# A Nanobody Against an Archaeal DUF371 Protein

The surface that this nanobody covered on its target, an archaeal DUF371 domain-containing protein, consisted mostly of loops, with a few strand residues among them. It presented acidic and basic side chains alongside prolines and other nonpolar groups.

Target sequence: MEITIVGTGHKNINATHKTTLEITKEPYLTPTGDCIVGINIDKSMVDFSEEIREKIRSSDKIIVEIIVGDLKETIVGKGHKDLILNHPTDIVIRKSNFICPRTLIINADKSANDLNREIVERLKKGENLIFKIIIL

Starting nanobody sequence: QVQLAESGGGLVQPGGSLRLSCSASGGIDGIRRMGWYRQAPGKQRELVASISLLGPGVTNYADSVKGRFTISRDNVEKRVYLEMNNLKPEDTAVYYCNAIKGPDDYWGQGTQVTVSS

Predicted starting complex, target first:
Amino acid sequence: MEITIVGTGHKNINATHKTTLEITKEPYLTPTGDCIVGINIDKSMVDFSEEIREKIRSSDKIIVEIIVGDLKETIVGKGHKDLILNHPTDIVIRKSNFICPRTLIINADKSANDLNREIVERLKKGENLIFKIIIL
Amino acid sequence: QVQLAESGGGLVQPGGSLRLSCSASGGIDGIRRMGWYRQAPGKQRELVASISLLGPGVTNYADSVKGRFTISRDNVEKRVYLEMNNLKPEDTAVYYCNAIKGPDDYWGQGTQVTVSS
């Protein structure tokens, strides 16, 4: 099962946060948003079906692919039964096990700081981001 | 450390109105979105309304409250309001203010709204 979300880059994307990575529907970004790697996303977790939410909650392995042009970053984490998965604007990947309404997956192996810097430089130039969620 | 203080909850009859207020204090620079969630006993906390503190202030509402509730902001004071009209018994819940600053979510202690005759 796969969900595809499309967003855009922004000149203020620094992607330096050490424990999280975020995408958002917000059209604006300041430099203090150091976890945000994509803005203007076309859908958020509020748009998930309940079937998708249950599959995420029950999965021990969830793959997130971040694609910018011909470059790809792969992030692996897991679901949790307490994930809420209905936030209207924000989607957060966490290395920790912290759960809030914005959390998509926990115990992820990568955060914003771990992204390939070539991907980050292309995002800073405003290139589109594809965010794929693959539920095994 | 962001601290959120809610006020304006209470007991009201069906069809009535309430206005909730939330103020943020502490490290308020960098808050980019504020809003309201609610939680009834035995249920998950659910979004009611949110508003961006960036740009023109894009809002989001739960379907169950559209047309009845209105969120507004004071971006300078980092304060948000929820005007709740035509209240129904199913709106009974603890209402929590929420603020988003970077990767972090901050929550108020909650204010009880009870809609009952």

All structures and outcomes here were computed predictions, not laboratory measurements. Residues are numbered sequentially along each chain, not by an antibody scheme. Each design was made from, and compared with, the best one so far, called the template.

## Leu54→Ile + Gly102→Asp

For the binder carrying Leu54→Ile + Gly102→Asp, predicted association was strongly favored over the starting template. In CDR3, Gly102 had made a backbone hydrogen bond to the target's Arg102, which happens to share its number. Asp102 formed a salt bridge with that arginine and replaced binder Pro103 against target Cys35, although it lay near the target's acidic Glu22 and Asp90. In CDR2, Ile54 kept leucine's contact with target Tyr28 and also reached target Thr30.

The new ion pair plausibly outweighed the nearby repulsion, but neither substitution was tested alone. Both were carried forward.

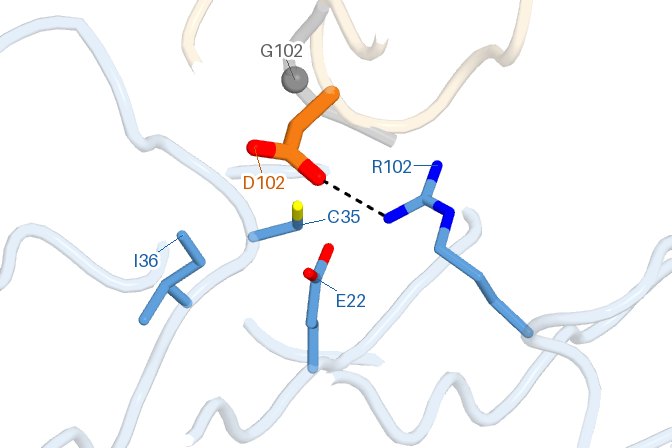
Gly102→Asp beside target Glu22, Cys35, Ile36 and Arg102, with the old side chain gray, the new one orange and target residues blue. In every panel, a dashed line is a polar contact in that particular model; the discussion ignores those that don't recur across predictions.

## Asp102→Tyr + Asp105→Tyr

In the Asp102→Tyr + Asp105→Tyr variant, predicted recognition of the target was far poorer than in the template. Both CDR3 aspartates had formed salt bridges with target Arg102, and with tyrosines in their place the binder could not be positioned reliably. Lost charge, added bulk or both may have been responsible.

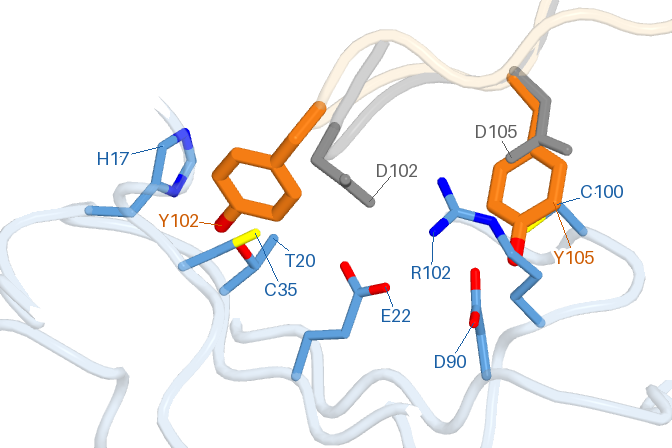
Asp102→Tyr + Asp105→Tyr, overlaid on the template's pose, near target Glu22, Cys35, Cys100 and Arg102.

## Gly30→His + Ser52→Gly

Carrying Gly30→His + Ser52→Gly, the modelled complex appeared less stable than the template. In CDR1, His30 rested against target Thr32, which glycine had only grazed. In CDR2, Gly52 lacked the hydroxyl of serine, and the hydrogen bond to target Glu26 disappeared. The added packing apparently did not repay that loss.

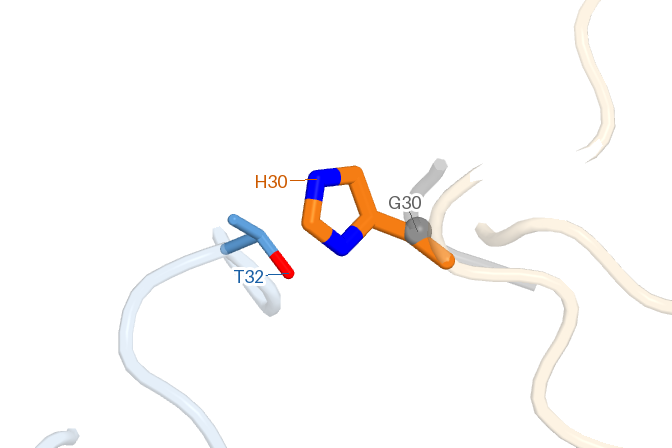
Gly30→His beside target Thr32.

## Gly55→Tyr + Asp104→Tyr

With Gly55→Tyr + Asp104→Tyr, binding was predicted to be much looser than the template's. Tyr55 lay against target Pro27 and Tyr28, where glycine had merely brushed Tyr28, while binder position 104 stayed at the fringe of target Arg102.

Binder Arg33 gained polar contacts with target Thr89 and Asp90, and binder Gln44 met target Ile84. However, target Glu26 lost its hydrogen bond from Ser52 and its packing against Arg32, and binder Val58 left target Pro27. The bulky rings may have shifted the binder, buying new contacts at the price of more useful ones.

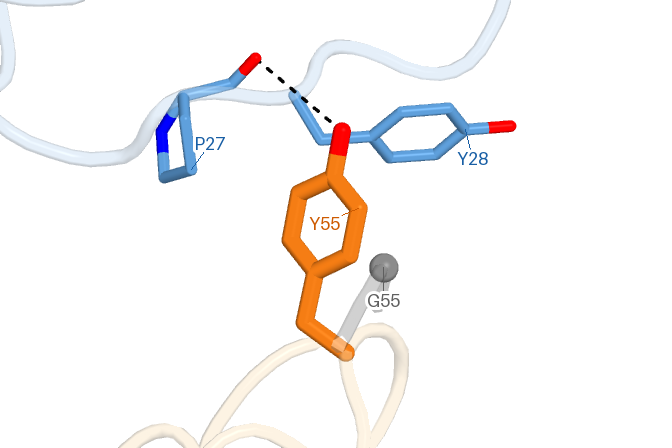
Gly55→Tyr beside target Pro27 and Tyr28.

## Arg33→Leu + Asp105→Phe

Set against the template, Arg33→Leu + Asp105→Phe was computed to be far worse. Arg33 had formed a salt bridge with target Glu26, and Asp105 another with target Arg102. Hydrophobic side chains can supply neither, which probably explains why no dependable binding mode emerged.

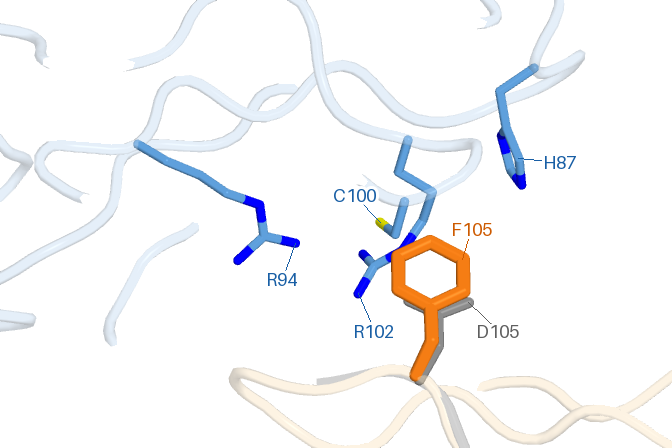
Asp105→Phe, overlaid on the template's pose, near target His87, Arg94, Cys100 and Arg102.

## Ser52→Lys + Asp102→Gly

The Ser52→Lys + Asp102→Gly variant was expected to lose much of the template's affinity. It gave up serine's hydrogen bond to target Glu26 and aspartate's salt bridge to target Arg102, and its placement became uncertain. Lysine might in principle pair with a glutamate, but it may have been too long for this site. The simultaneous return to glycine obscured its share of the loss.

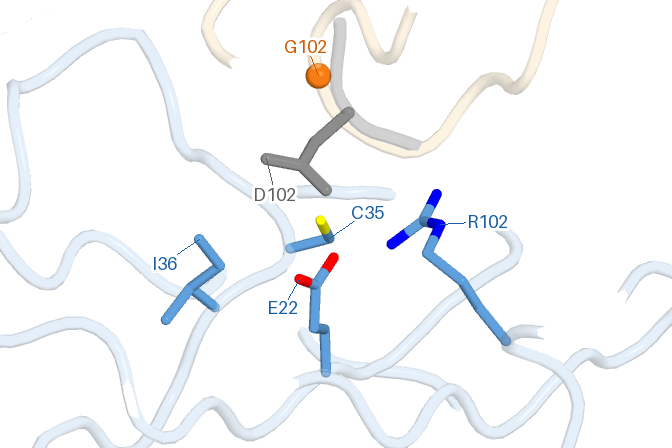
Asp102→Gly beside target Glu22, Cys35, Ile36 and Arg102.

## Arg32→Lys

For the binder carrying Arg32→Lys, predicted association was disfavored relative to the template. Arg32 of CDR1 had bridged the target's Glu22, Glu26 and Asp90 while lying against Glu26 and Ile36. Lysine kept the bridges to Glu22 and Asp90 but lost Glu26 and Ile36, and it remained near the like charge of target Arg102. Charge alone thus seemed insufficient: arginine's broad, flat guanidinium group can engage carboxylates over a wider span than lysine's amine.

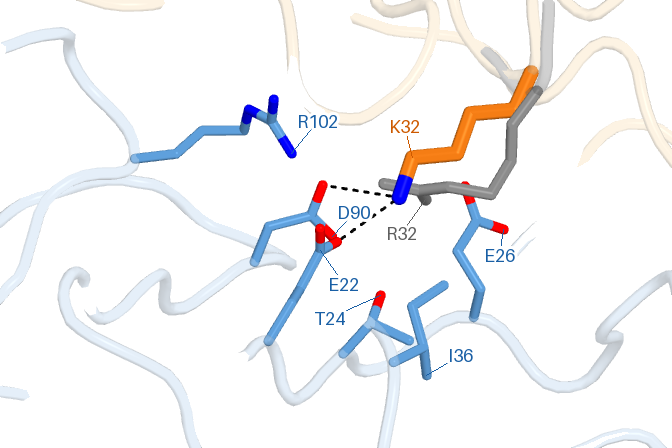
Arg32→Lys among target Glu22, Glu26, Ile36, Asp90 and Arg102.

## Arg32→Tyr

In the Arg32→Tyr variant, modelled recognition was far poorer than in the template. A neutral ring could not reproduce the salt bridges to target Glu22, Glu26 and Asp90, and no convincing complex was found. Together with the milder result for lysine, this suggested that the acidic cluster needed a positive charge first and arginine's shape second.

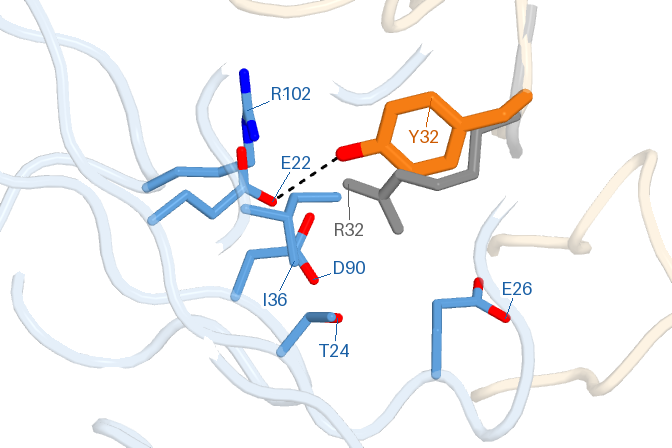
Arg32→Tyr among target Glu22, Glu26, Ile36, Asp90 and Arg102.

## Ser52→Thr

Carrying Ser52→Thr, the computed complex appeared less stable than the template. Threonine touched target Glu26 but no longer made serine's hydrogen bond, and binder Arg32 lost its packing on the same glutamate. Binder Arg33 gained bonds to target Thr89 and Asp90, and binder Asp102 was no longer close to Asp90, yet these changes did not compensate. The extra methyl group may have turned the hydroxyl away from its partner.

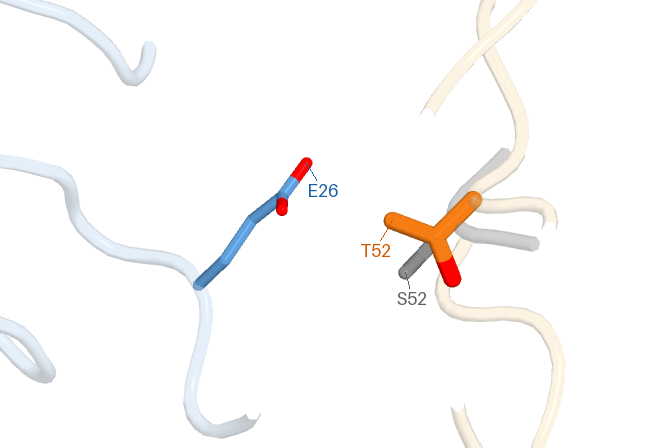
Ser52→Thr beside target Glu26.

## Ser52→His + Asp102→Tyr

With Ser52→His + Asp102→Tyr, predicted binding was much looser than the template's. Rings replaced the small polar groups that had engaged target Glu26 and Arg102, and the binder's orientation was left unresolved. Crowding or the loss of those bonds could account for this, at either position.

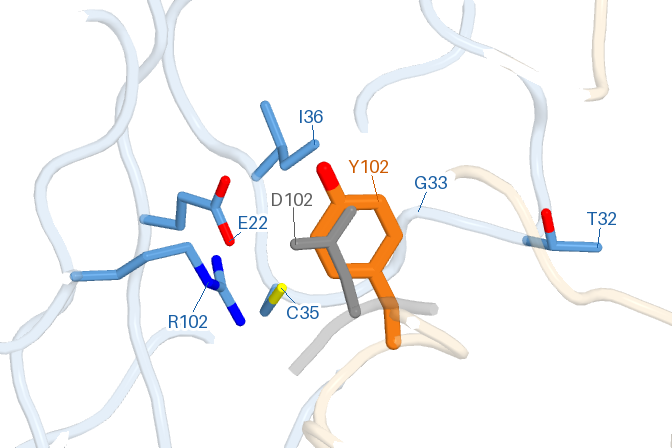
Asp102→Tyr near target Glu22, Thr32, Cys35 and Arg102.

## Asp102→Arg + Pro103→Arg

Compared with the template, Asp102→Arg + Pro103→Arg was predicted to be far worse. Asp102 had paired with target Arg102, while Pro103 had nestled against target His17 and Thr20, its backbone hydrogen-bonded to target Arg94 and Arg102. The variant gave no trustworthy pose. Its new positive charges probably repelled the target's arginines, and removing proline may also have loosened CDR3.

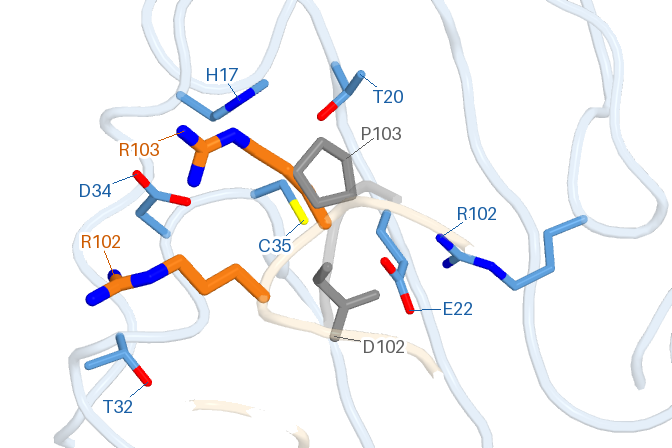
Asp102→Arg + Pro103→Arg near target His17, Thr20, Glu22, Cys35 and Arg102.

## Pro56→Gly + Val58→Gly

The Pro56→Gly + Val58→Gly variant was expected to gain affinity over the template. Position 56 had no lasting target contact before or after, and Gly58 gave up valine's contact with target Pro27. Binder Ile54 now leaned on target Glu26, but hydrogen bonds were lost between binder Tyr37 and target His87 and between the Pro103 backbone and target Arg94.

These contacts do not readily explain the gain, although the glycines may have let CDR2 settle with less strain. This design became the template.

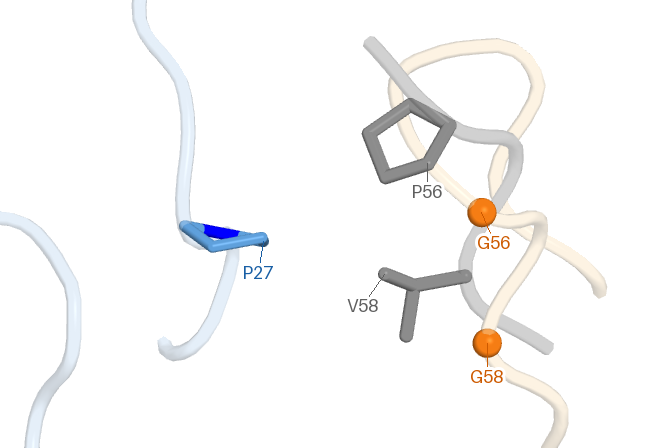
Pro56→Gly + Val58→Gly beside target Pro27.

## Arg33→Glu + Asp105→Thr

For the binder carrying Arg33→Glu + Asp105→Thr, predicted association was strongly disfavored relative to the template. The first substitution reversed a charge that had paired with target Glu26, and the second neutralized a partner of target Arg102. As with the hydrophobic pair tried at these positions, no reliable arrangement emerged, again suggesting a need for complementary charge.

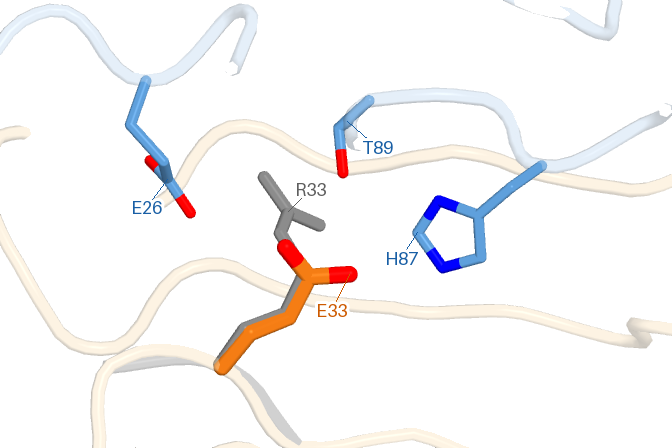
Arg33→Glu, overlaid on the template's pose, near target Glu26, His87 and Thr89.

## Gly55→Ala

In the Gly55→Ala variant, predicted recognition was improved over the template. Glycine had made no persistent contact, and alanine only skimmed target Pro27, but the neighboring Ile54 now packed against that proline. The benefit may therefore have been indirect, with a methyl group restricting the glycine-rich loop while adding little bulk. Ala55 was carried forward into the template.

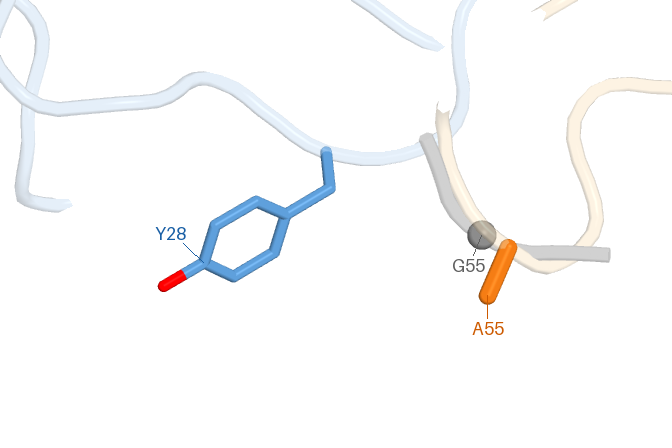
Gly55→Ala beside target Tyr28.

## Gly57→Leu

Carrying Gly57→Leu, the modelled complex appeared far less stable than the template. Gly57 had lain at the very edge of target Glu26 and Pro27. Leucine made fuller contact with Pro27, but binder Ile54 lost its hold on both residues. The larger side chain may have displaced Ile54 or disallowed a backbone conformation open to glycine.

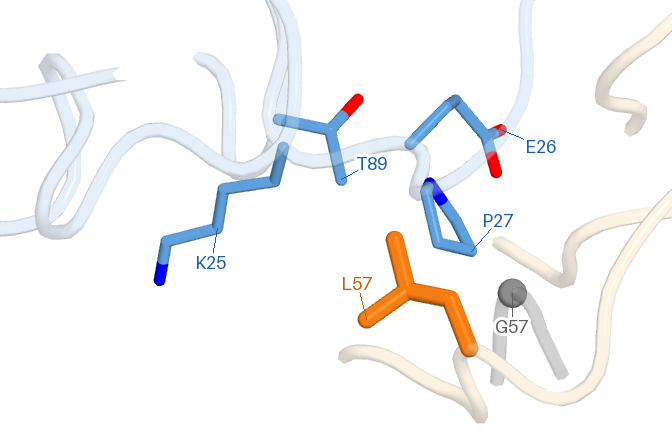
Gly57→Leu near target Lys25, Glu26, Pro27 and Thr89.

## Gly56→Val + Ile100→Leu

With Gly56→Val + Ile100→Leu, binding was computed to be much looser than the template's. Val56 lost glycine's faint contact with target Pro27, and Leu100 lay against target Arg102 as isoleucine had.

Larger changes occurred elsewhere. Target Glu26 lost the Ser52 hydrogen bond and the Arg32 packing. Binder Arg33 stopped packing on target Thr89 and gained a salt bridge to target Asp90, but came near the like charge of target Arg102. Binder Tyr37 regained its bond to target His87. Either substitution could have unsettled this polar network, and neither was kept.

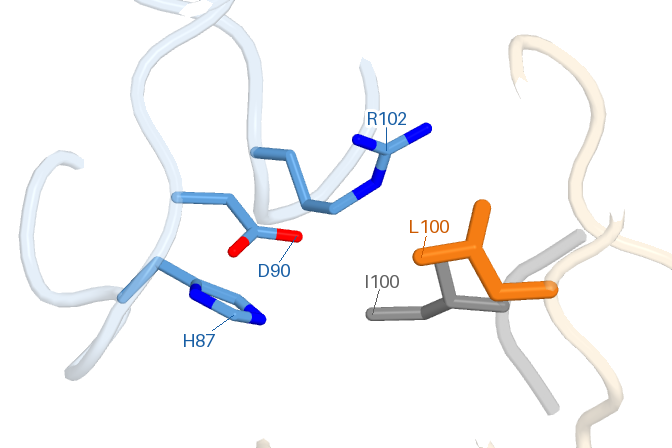
Ile100→Leu near target His87, Asp90 and Arg102.

## The resulting nanobody

The best design overall carried Leu54→Ile + Gly55→Ala + Pro56→Gly + Val58→Gly + Gly102→Asp. It was predicted to bind far better than the starting nanobody, and its interface was modelled with confidence.

Final sequence: QVQLAESGGGLVQPGGSLRLSCSASGGIDGIRRMGWYRQAPGKQRELVASISLIAGGGTNYADSVKGRFTISRDNVEKRVYLEMNNLKPEDTAVYYCNAIKDPDDYWGQGTQVTVSS

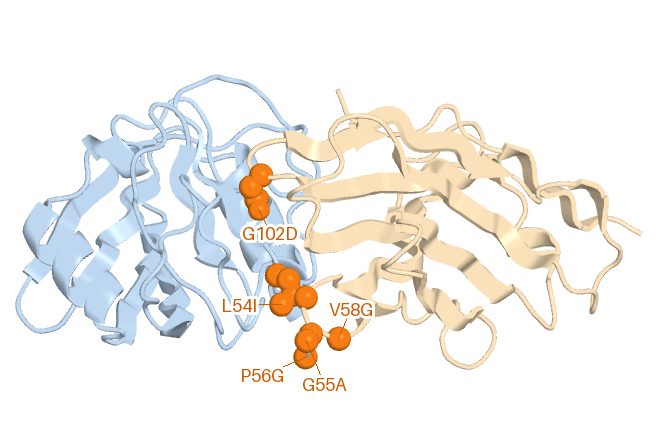
The whole final complex, with the target pale blue, the binder pale orange and side chains that differ from the start as orange spheres.

## What this target wants from a binder

The predictions favored matching charge at two neighboring sites. The target's Glu22, Glu26 and Asp90 were best served by arginine at binder position 32, with Arg33 and the small hydroxyl of Ser52 also engaging Glu26. The target's Arg102 was best met by aspartates at binder positions 102 and 105, supported by Ile100 and the Pro103 backbone. Single substitutions supported the preferences at 32 and 52, whereas the others rested on paired changes.

Around this polar core, the favored design placed Ile54 against target Glu26 and Pro27, followed by alanine at 55 and glycines at 56 to 58. Its framework, which was never varied, covered target Pro88 with Leu47 and Asn60, and target Pro101 with Tyr37 and Trp107.

The predictions disfavored designs that neutralized or reversed the paired charges, replaced Ser52 or put bulky side chains at positions 55 to 57. Even conservative exchanges at 32 and 52 were costly, and extra packing at the rim did not pay when the binder's hold on target Glu26 slipped.